The target is AAA family ATPase, p60 katanin, from Sulfolobaceae: MSAQVMLEDMARKYAILAVKADKEGKVDDAITYYKKAIEVLSQIIVLYPESVARTAYEQMINEYKKRISYLEKVLPASSDGSG

The starting antibody Fv, numbered sequentially along each chain, is: VH: QVQLQESGAELVRPGASVKLSCKASGYTFTGYAMNWVKQRPGQGLEWIGNIWVDDGSTNYNQKFKDKATLTVDKSSNTAYIQLSSPTSEDSAVYYCTRGPLGSDYWGQGTTLTVSA VL: DIQLTQSPALMSASPGEKVTMTCSASSSVMFMYWYQQKPRSSPKPWIYLTPVLASGVPARFSGSGSGTSYSLTISSMEAEDAATYYCQQNFLPPYTFGGGTKLELK

Folding the sequences together gives this model.
Amino acid sequence: MSAQVMLEDMARKYAILAVKADKEGKVDDAITYYKKAIEVLSQIIVLYPESVARTAYEQMINEYKKRISYLEKVLPASSDGSG
Amino acid sequence: QVQLQESGAELVRPGASVKLSCKASGYTFTGYAMNWVKQRPGQGLEWIGNIWVDDGSTNYNQKFKDKATLTVDKSSNTAYIQLSSPTSEDSAVYYCTRGPLGSDYWGQGTTLTVSA
Amino acid sequence: DIQLTQSPALMSASPGEKVTMTCSASSSVMFMYWYQQKPRSSPKPWIYLTPVLASGVPARFSGSGSGTSYSLTISSMEAEDAATYYCQQNFLPPYTFGGGTKLELK
């Protein structure tokens, strides 16, 4: 199993955890898991800069960053949506 | 409750530009992207493109790049798709869907009929 | 563009039967999304990120797969499951859909 495949599996696991937490209203957990997914995807890009999947990783990173930005605005009102 | 309310059915002649709308409610409009999806009978679903509401940035399926223009109006919580120079091949149901991370809410669809 | 091929295009199942339909991608993707559509209705989110059921989806549904091969399984067919199911990849734009599997009650 290549290092790229192993890192994709890690990113997949974190992404699933992030989206589940997000949909359940667990804002802190969602932010944490989105950040971890971004870290792994960024590592893939560093190690495999010529990968045909690079654009997909960059798109995922951008989407997760935008999601984190939104969730951080909601976090100061943490008494709502905490679950 | 999240709702995407699309504009009503349209009947247009070939070449007459048409603009379809999708009004969002029940969530913070600027926190998400809006996708547009075309469905012709027997052709299944086609992703047209999306627009990020906060900065207006767009991604288009190359197939639709010269056909569709996606815009948003933040003040009215409304997303738009404009179809240029419609032909009978543009006759379809057009859905708006909320992103990112798949399409978690769908509008009811707008039927566009382009008369021959 | 990543092409998604769903198989079969049309299938029937009796109540209680196990149902499996497939979605093949022309190149590797990380996730698969599934939508259920009934006549005269919008598609509904059904499965996202391969195994995660959307809110309100019965536990008899499951999604699995990786790389280029994904499937949706119904452990025991119910009449209300008759619908068309579409897969979608969200890995590389354009975010293409499969052609659909129409599931009918036998």
């Amino acid at each position: 199993m290549s290092a790229q495949v192993m890192l994709e599996d890690m990113a997949r696991k974190y992404a699933i955890l992030a989206v589940k937490a997000d949909k359940e209203g667990k804002v802190d957990d969602a932010i944490t898991y989105y950040k971890k997914a971004i870290e792994v995807l960024s590592q893939i890009i560093v190690l495999y800069p010529e990968s045909v999947a690079r654009t997909a990783y960059e798109q995922m990173i951008n989407e997760y960053k935008k999601r984190i930005s939104y969730l951080e605005k909601v976090l100061p009102a943490s008494s709502d949506g905490s679950g | 409750q999240v709702q995407l309310q699309e504009s009503g059915a349209e009947l247009v002649r070939p070449g007459a530009s048409v603009k379809l709308s999708c009004k969002a409610s029940g969530y913070t409009f600027t926190g998400y992207a809006m996708n547009w999806v075309k469905q012709r009978p027997g052709q299944g679903l086609e992703w047209i493109g999306n627009i990020w509401v906060d900065d207006g940035s767009t991604n288009y399926n190359q197939k639709f790049k010269d056909k569709a223009t996606l815009t948003v109006d933040k003040s009215s919580n409304t997303a738009y798709i404009q179809l240029s120079s419609p032909t009978s091949e543009d006759s379809a149901v057009y859905y708006c869907t909320r992103g990112p991370l798949g399409s978690d809410y769908w509008g009811q669809g707008t039927t566009l009929t382009v008369s021959a | 563009d990543i092409q998604l091929t769903q198989s079969p295009a049309l299938m029937s199942a009796s109540p209680g039967e196990k149902v499996t339909m497939t979605c093949s991608a022309s190149s590797s993707v990380m996730f698969m999304y599934w939508y259920q559509q009934k006549p005269r209705s919008s598609p509904k989110p059904w499965i996202y990120l391969t195994p995660v059921l959307a809110s309100g989806v019965p536990a008899r549904f499951s999604g699995s797969g990786s790389g280029t091969s994904y499937s949706l399984t119904i452990s025991s067919m119910e009449a209300e499951d008759a619908a068309t199911y579409y897969c979608q990849q969200n890995f590389l734009p354009p975010y293409t859909f499969g052609g659909g599997t129409k599931l009918e009650l036998k």

Every structure and outcome here is a computer prediction, not a laboratory measurement.

## Round 1: light-chain 48 and 91

What happens when light-chain p.Tyr48Arg and p.Phe91Tyr enter the starting design, the first template? Predicted binding is much weaker. Framework Tyr48 originally rests on target Lys23, and CDR-L3 Phe91 on target Ala53, Ala56 and Tyr57. The mutant cannot be placed reliably; arginine repelling Lys23 is plausible, but neither mutation is isolated.

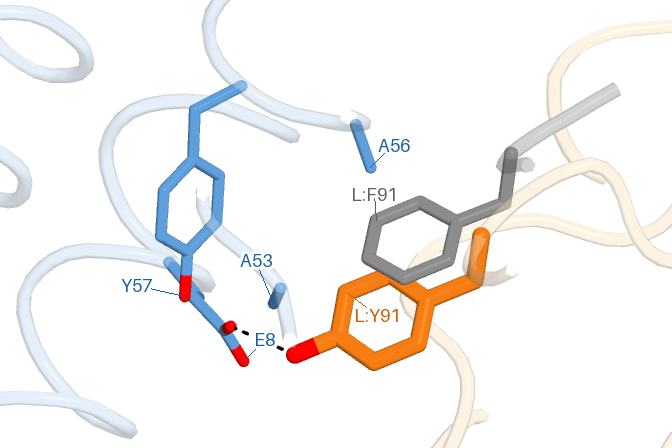
Light-chain p.Phe91Tyr near target Ala53, Ala56 and Tyr57, with the old side chain gray, the new orange and the target blue. The close-ups each come from a single predicted structure, whose polar contacts are dashed; only those that persist from model to model count as bonds in the text.

## Round 2: light-chain 48

What about light-chain p.Tyr48Thr alone? The calculation strongly disfavors it, and no dependable complex emerges. Threonine is probably too short to replace the ring lying against target Lys23.

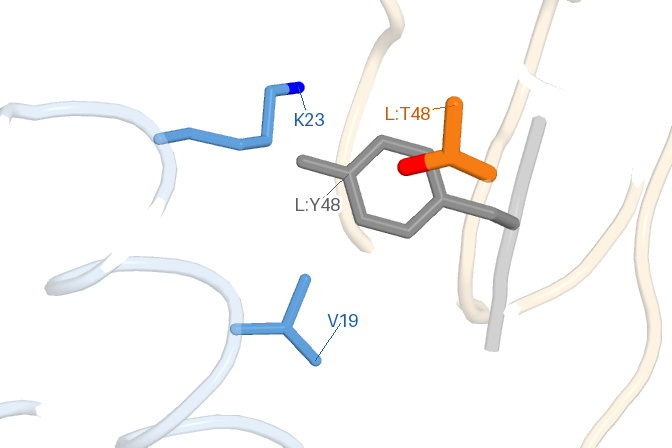
Light-chain p.Tyr48Thr beside target Val19 and Lys23.

## Round 3: heavy-chain 31 and 100

How do heavy-chain p.Gly31Leu and p.Pro100Arg fare? They are predicted to diminish binding sharply. In the template, CDR-H1 Gly31 grazes target Arg67 and Tyr70, while CDR-H3 Pro100 sits against target Glu63. Added bulk may crowd either site, but the mutant's position is too uncertain to tell.

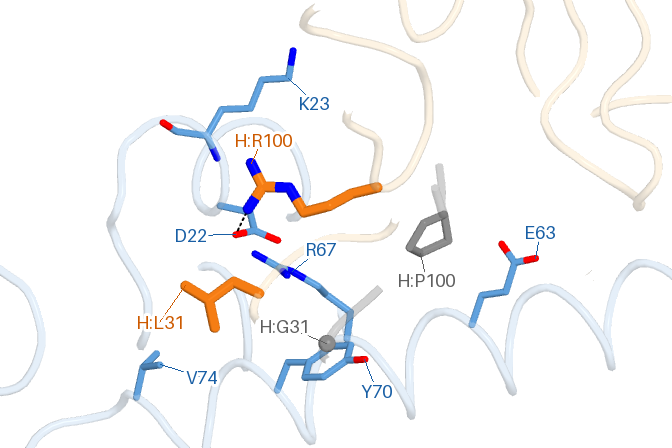
Heavy-chain p.Gly31Leu and p.Pro100Arg among target Lys23, Glu63, Arg67 and Tyr70.

## Round 4: heavy-chain 52, light-chain 91

What follows from heavy-chain p.Trp52Asn with light-chain p.Phe91Tyr? Predicted binding is weaker. CDR-H2 Trp52 covers target Glu63 and Lys66, whereas asparagine only brushes Lys66. Light-chain Tyr91 hydrogen-bonds to target Glu8 and keeps Ala56, but loses Ala53 and Tyr57. Reduced packing from either mutation may outweigh the new bond.

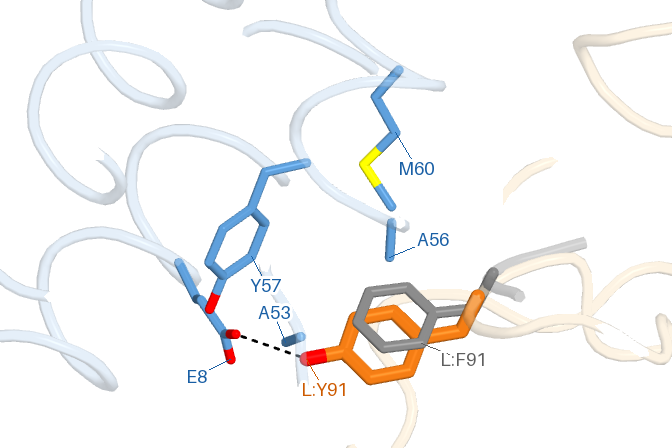
Light-chain p.Phe91Tyr with target Glu8, Ala53, Ala56 and Tyr57.

## Round 5: heavy-chain 31, light-chain 49

What does heavy-chain p.Gly31Leu do alongside light-chain p.Leu49Pro? The pair is predicted to be very harmful and yields no trustworthy binding geometry. CDR-L2 Leu49 normally meets hydrophobic target Ile16 and Val19. Proline could sacrifice that fit and distort the loop, though heavy-chain Leu31 remains equally suspect.

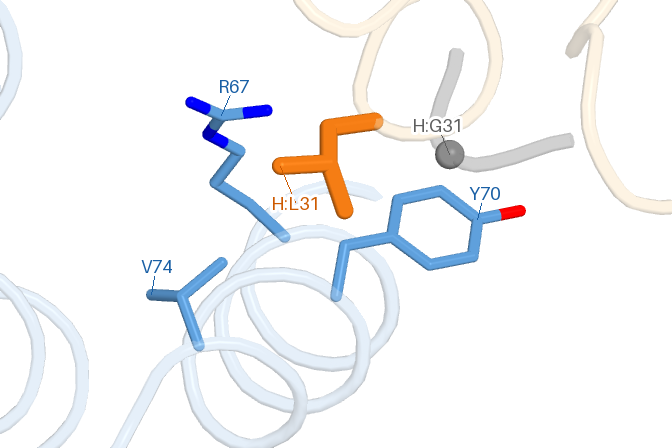
Heavy-chain p.Gly31Leu near target Arg67, Tyr70 and Val74.

## Round 6: light-chain 31

What is the effect of light-chain p.Phe31Gln? The calculation disfavors it. CDR-L1 Phe31 lies against target Arg12, Ala15 and Met60. Polar glutamine probably replaces that broad nonpolar face poorly, although its own contacts cannot be modelled reliably.

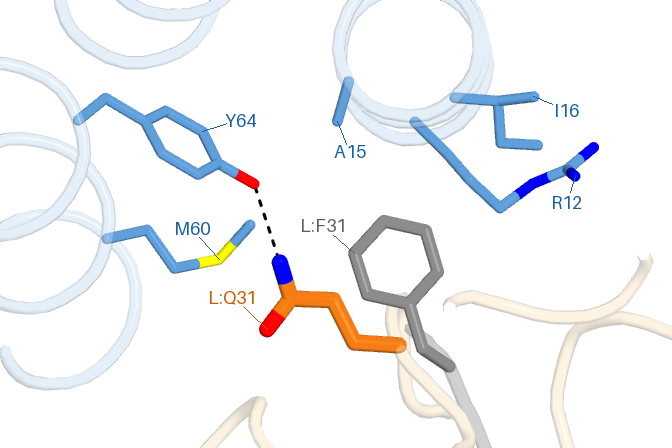
Light-chain p.Phe31Gln facing target Arg12, Ala15 and Met60.

## Round 7: heavy-chain 56, light-chain 52

How does the template respond to heavy-chain p.Gly56Asp and light-chain p.Val52Ala? Predicted binding is stronger, and the pair becomes part of the template. Neither glycine nor aspartate at this CDR-H2 position touches the target consistently, and CDR-L2 Ala52 gives up valine's contact with target Lys20. The contacts do not explain the gain.

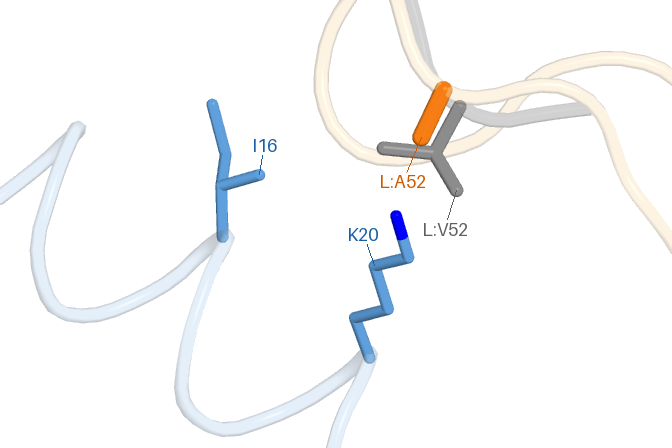
Light-chain p.Val52Ala near target Ile16 and Lys20.

## Round 8: heavy-chain 101

What does heavy-chain p.Leu101Trp do in CDR-H3? It is predicted to boost binding and is kept. Leucine touches target Val19 and Tyr64; tryptophan reaches Val19, Asp22, Lys23 and Arg67 and hydrogen-bonds to Tyr34. Its broad ring and NH donor seem to suit this partly polar site. Elsewhere, heavy-chain Ser57 gains a hydrogen bond to target Lys66, while heavy-chain Asp54 loses its salt bridge there.

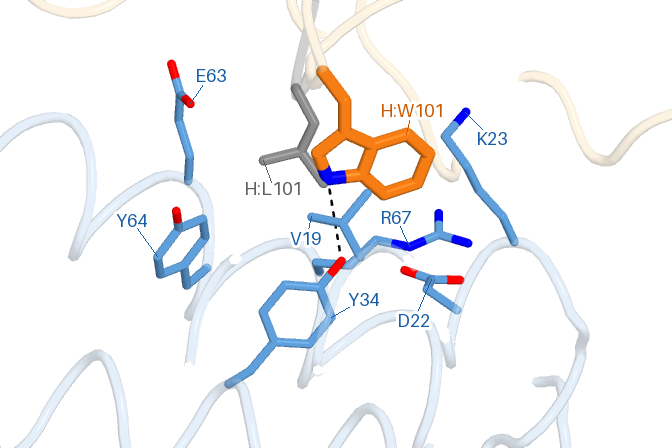
Heavy-chain p.Leu101Trp among target Val19, Asp22, Lys23, Tyr34 and Arg67.

## Round 9: light-chain 91 and 92

What comes of light-chain p.Phe91Tyr with p.Leu92Lys? They are predicted to be harmless but no improvement, so the template stays. Tyr91 retains target Ala56 and Met60 while losing Ala53 and Tyr57. Lys92 merely skims target Thr55 and Ala56, where leucine packs. This CDR-L3 edge apparently tolerates some looser packing.

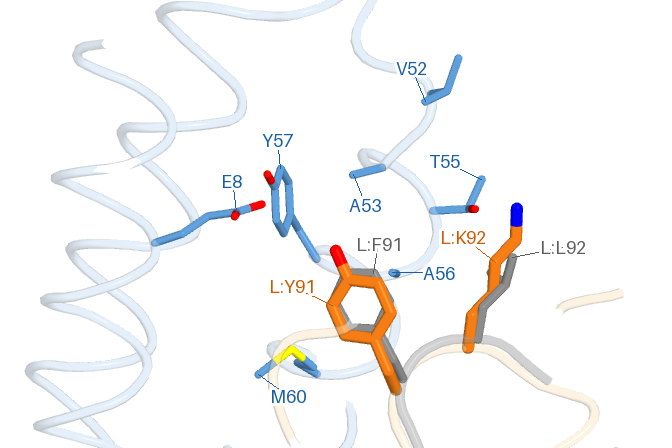
Light-chain p.Phe91Tyr and p.Leu92Lys near target Ala53, Thr55, Ala56 and Met60.

## Round 10: light-chain 93

How does light-chain p.Pro93Asn fare? The calculation favors it, and it joins the template. Neither residue makes lasting target contact. Light-chain Leu92 even leaves target Thr55 and Ala56, and light-chain Tyr95 loses its hydrogen bond to target Glu63. Removing proline may relax CDR-L3, but the contacts offer no explanation.

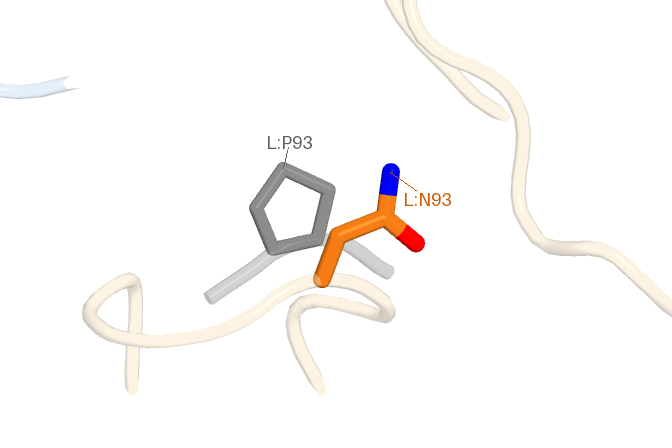
Light-chain p.Pro93Asn, with no target residue near enough to draw.

## Round 11: light-chain 48

What happens with light-chain p.Tyr48Asn? It is predicted to diminish binding. Tyrosine now spans target Val19 and Lys23, whereas asparagine hardly reaches Lys23. As with threonine, a small polar side chain seems a poor substitute for the ring.

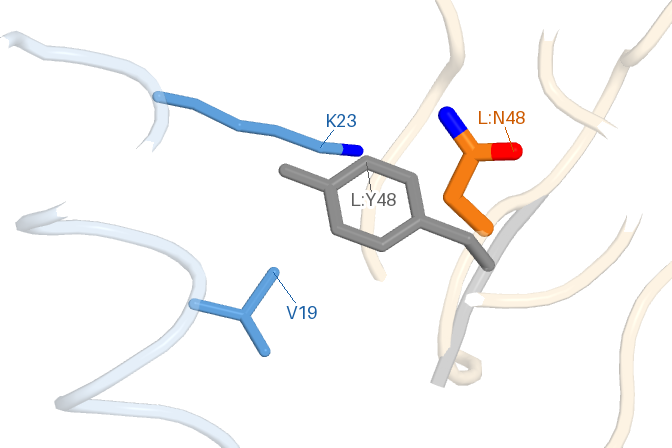
Light-chain p.Tyr48Asn beside target Val19 and Lys23.

## Round 12: heavy-chain 28

Does heavy-chain p.Thr28Ile matter? Predicted binding is essentially unchanged, and threonine stays. Both CDR-H1 side chains lean on target Tyr70, but only threonine hydrogen-bonds to it. That bond appears dispensable when nonpolar contact remains.

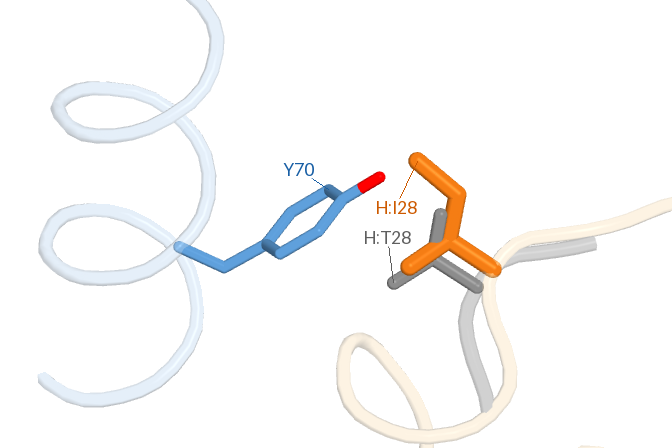
Heavy-chain p.Thr28Ile against target Tyr70.

## Round 13: heavy-chain 32, light-chain 48

What do heavy-chain p.Tyr32Trp and light-chain p.Tyr48Trp bring? The pair is predicted to be harmful. CDR-H1 Trp32 still rests on target Arg67 but lacks tyrosine's hydrogen bond to it. Light-chain Trp48 keeps target Val19 and Lys23, yet heavy-chain Trp101 loses its bond to target Tyr34. Either larger ring may be disturbing the polar fit.

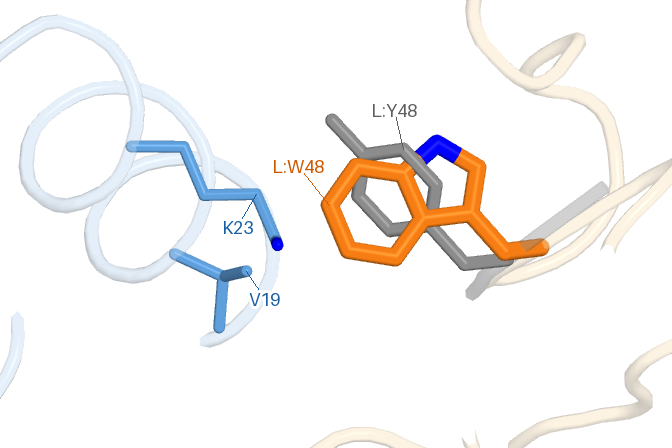
Light-chain p.Tyr48Trp beside target Val19 and Lys23.

## Round 14: heavy-chain 57, light-chain 52

What results from heavy-chain p.Ser57Asp and light-chain p.Ala52Leu? Predicted binding is stronger, and both are carried forward. In CDR-H2, serine's hydrogen bond to target Lys66 gives way to aspartate's salt bridge, plus a hydrogen bond to target Asn62. Light-chain Leu52 reaches target Ile16 and Lys20, which alanine misses. Charge pairing and added packing could each help, although heavy-chain Tyr32 loses its bond to target Arg67.

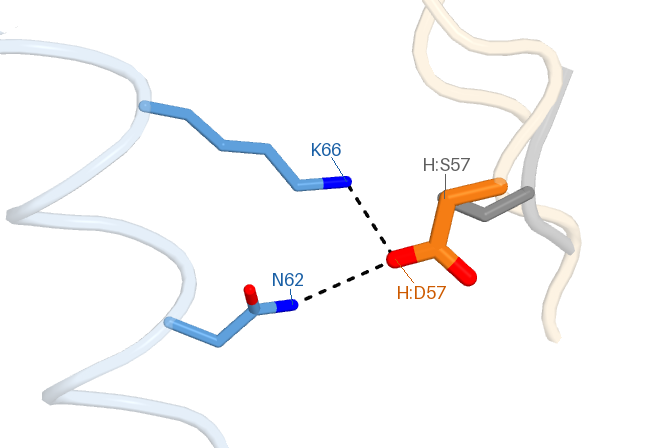
Heavy-chain p.Ser57Asp with target Asn62 and Lys66.

## Round 15: heavy-chain 52 and 101

How do heavy-chain p.Trp52Asp and p.Trp101Pro compare with the template? The calculation disfavors them. Asp52 trades packing on target Glu63 and Lys66 for a salt bridge to Lys66, while heavy-chain Asp57 loses its own. Pro101 only grazes target Val19 and Lys23 and makes no bond to Tyr34. A relocated salt bridge seemingly cannot compensate for the missing rings.

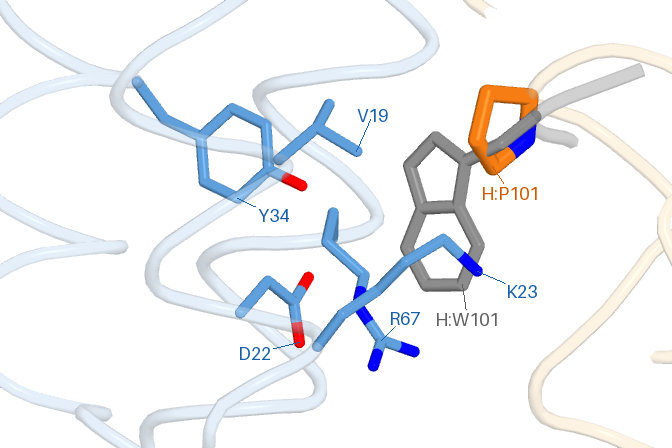
Heavy-chain p.Trp101Pro among target Val19, Lys23, Tyr34 and Arg67.

## Round 16: heavy-chain 31 and 104

What about heavy-chain p.Gly31Arg with p.Asp104Glu? Predicted binding is weaker. Arg31 preserves glycine's backbone hydrogen bond to target Arg67 and adds contact with Tyr70, while CDR-H3 Glu104 retains the salt bridge to target Lys23. However, heavy-chain Thr28 and Tyr32 stop packing on target Tyr70 and Arg67, respectively. Arginine may displace its neighbors, but its effect is not isolated.

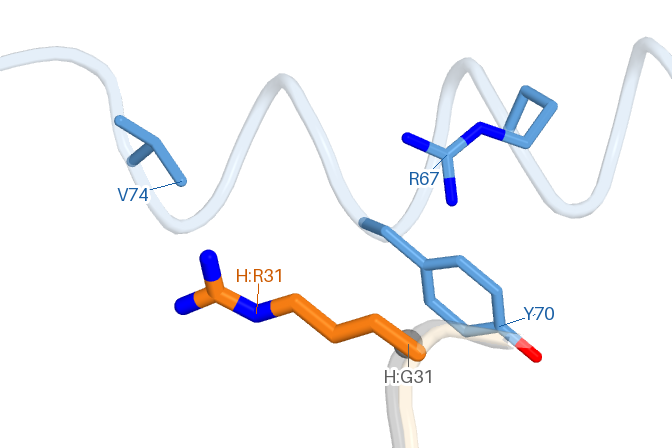
Heavy-chain p.Gly31Arg near target Arg67, Tyr70 and Val74.

## Round 17: light-chain 52

What does light-chain p.Leu52Ile change? It is predicted to be neutral, so leucine remains. Isoleucine keeps target Lys20 but loses Ile16, suggesting that this position's contact with Ile16 matters little.

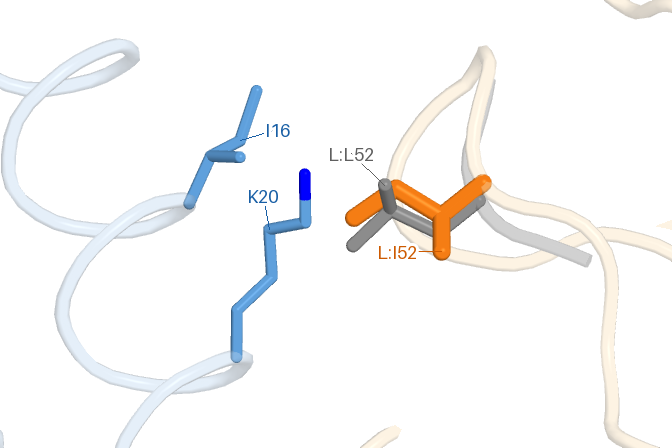
Light-chain p.Leu52Ile near target Ile16 and Lys20.

## Round 18: heavy-chain 104, light-chain 91

What is the effect of heavy-chain p.Asp104Glu with light-chain p.Phe91Thr? They are predicted to diminish binding. Glu104 again pairs with target Lys23. Light-chain Thr91 keeps target Met60 and gains a backbone hydrogen bond to Gln59, but abandons Ala53, Ala56 and Tyr57. Losing the ring may be costly, though glutamate features in both this setback and round 16.

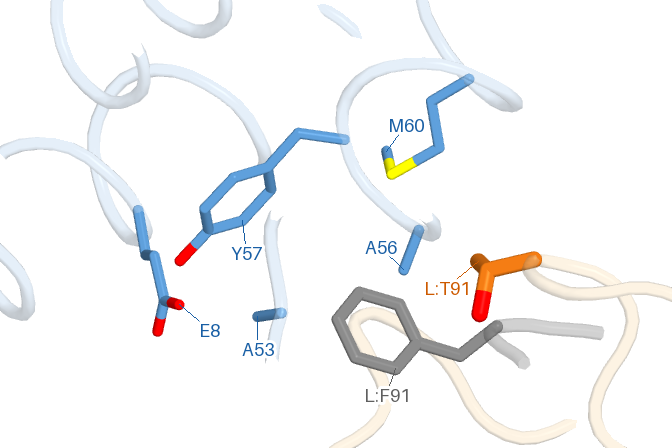
Light-chain p.Phe91Thr with target Ala53, Ala56, Tyr57 and Met60.

## What the predictions favor

The best design is the round 14 template, with a confidently modelled interface and much stronger predicted binding than the start. It carries heavy-chain p.Gly56Asp, p.Ser57Asp and p.Leu101Trp, and light-chain p.Val52Leu and p.Pro93Asn.

Its sequence is: VH: QVQLQESGAELVRPGASVKLSCKASGYTFTGYAMNWVKQRPGQGLEWIGNIWVDDDDTNYNQKFKDKATLTVDKSSNTAYIQLSSPTSEDSAVYYCTRGPWGSDYWGQGTTLTVSA VL: DIQLTQSPALMSASPGEKVTMTCSASSSVMFMYWYQQKPRSSPKPWIYLTPLLASGVPARFSGSGSGTSYSLTISSMEAEDAATYYCQQNFLNPYTFGGGTKLELK

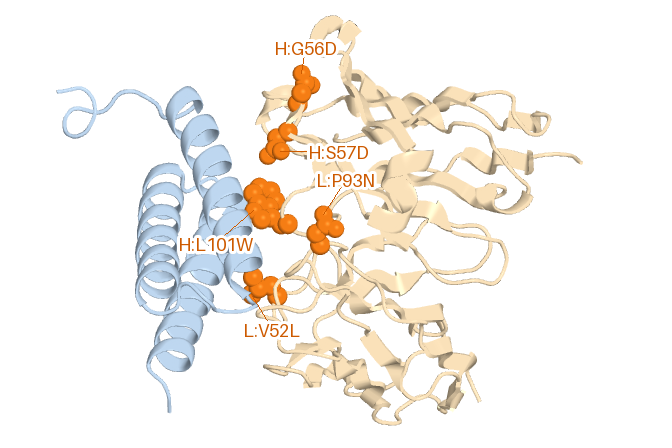
The final complex, with the target pale blue, the binder pale orange and side chains differing from the start as orange spheres.

On this helical surface, the predictions favor broad rings supported by acidic side chains. Heavy-chain Trp101 packs between target Val19, Lys23 and Arg67 and bonds to Tyr34, while heavy-chain Trp52 covers target Glu63 and Lys66. Light-chain Tyr48 suits target Lys23, Phe31 the patch around target Ala15, and Phe91 the one around target Ala56. Nonpolar light-chain Met30, Leu49 and Leu52 extend the packing along the target helix from Glu8 to Lys20.

Target lysines take aspartates: heavy-chain Asp55 and Asp57 for Lys66, Asp54 for Lys73, and Asp104 for Lys23. Light-chain Asn93 is favored over proline without direct contact, and heavy-chain 28 and light-chain 52 tolerate isoleucine.

The calculations argue against replacing light-chain Tyr48 or Phe31 with small or flexible polar residues. On evidence from paired mutations only, they also discourage shrinking heavy-chain Trp52 or Trp101, enlarging heavy-chain Gly31, lengthening heavy-chain Asp104, or trading aromatic packing for a new polar bond.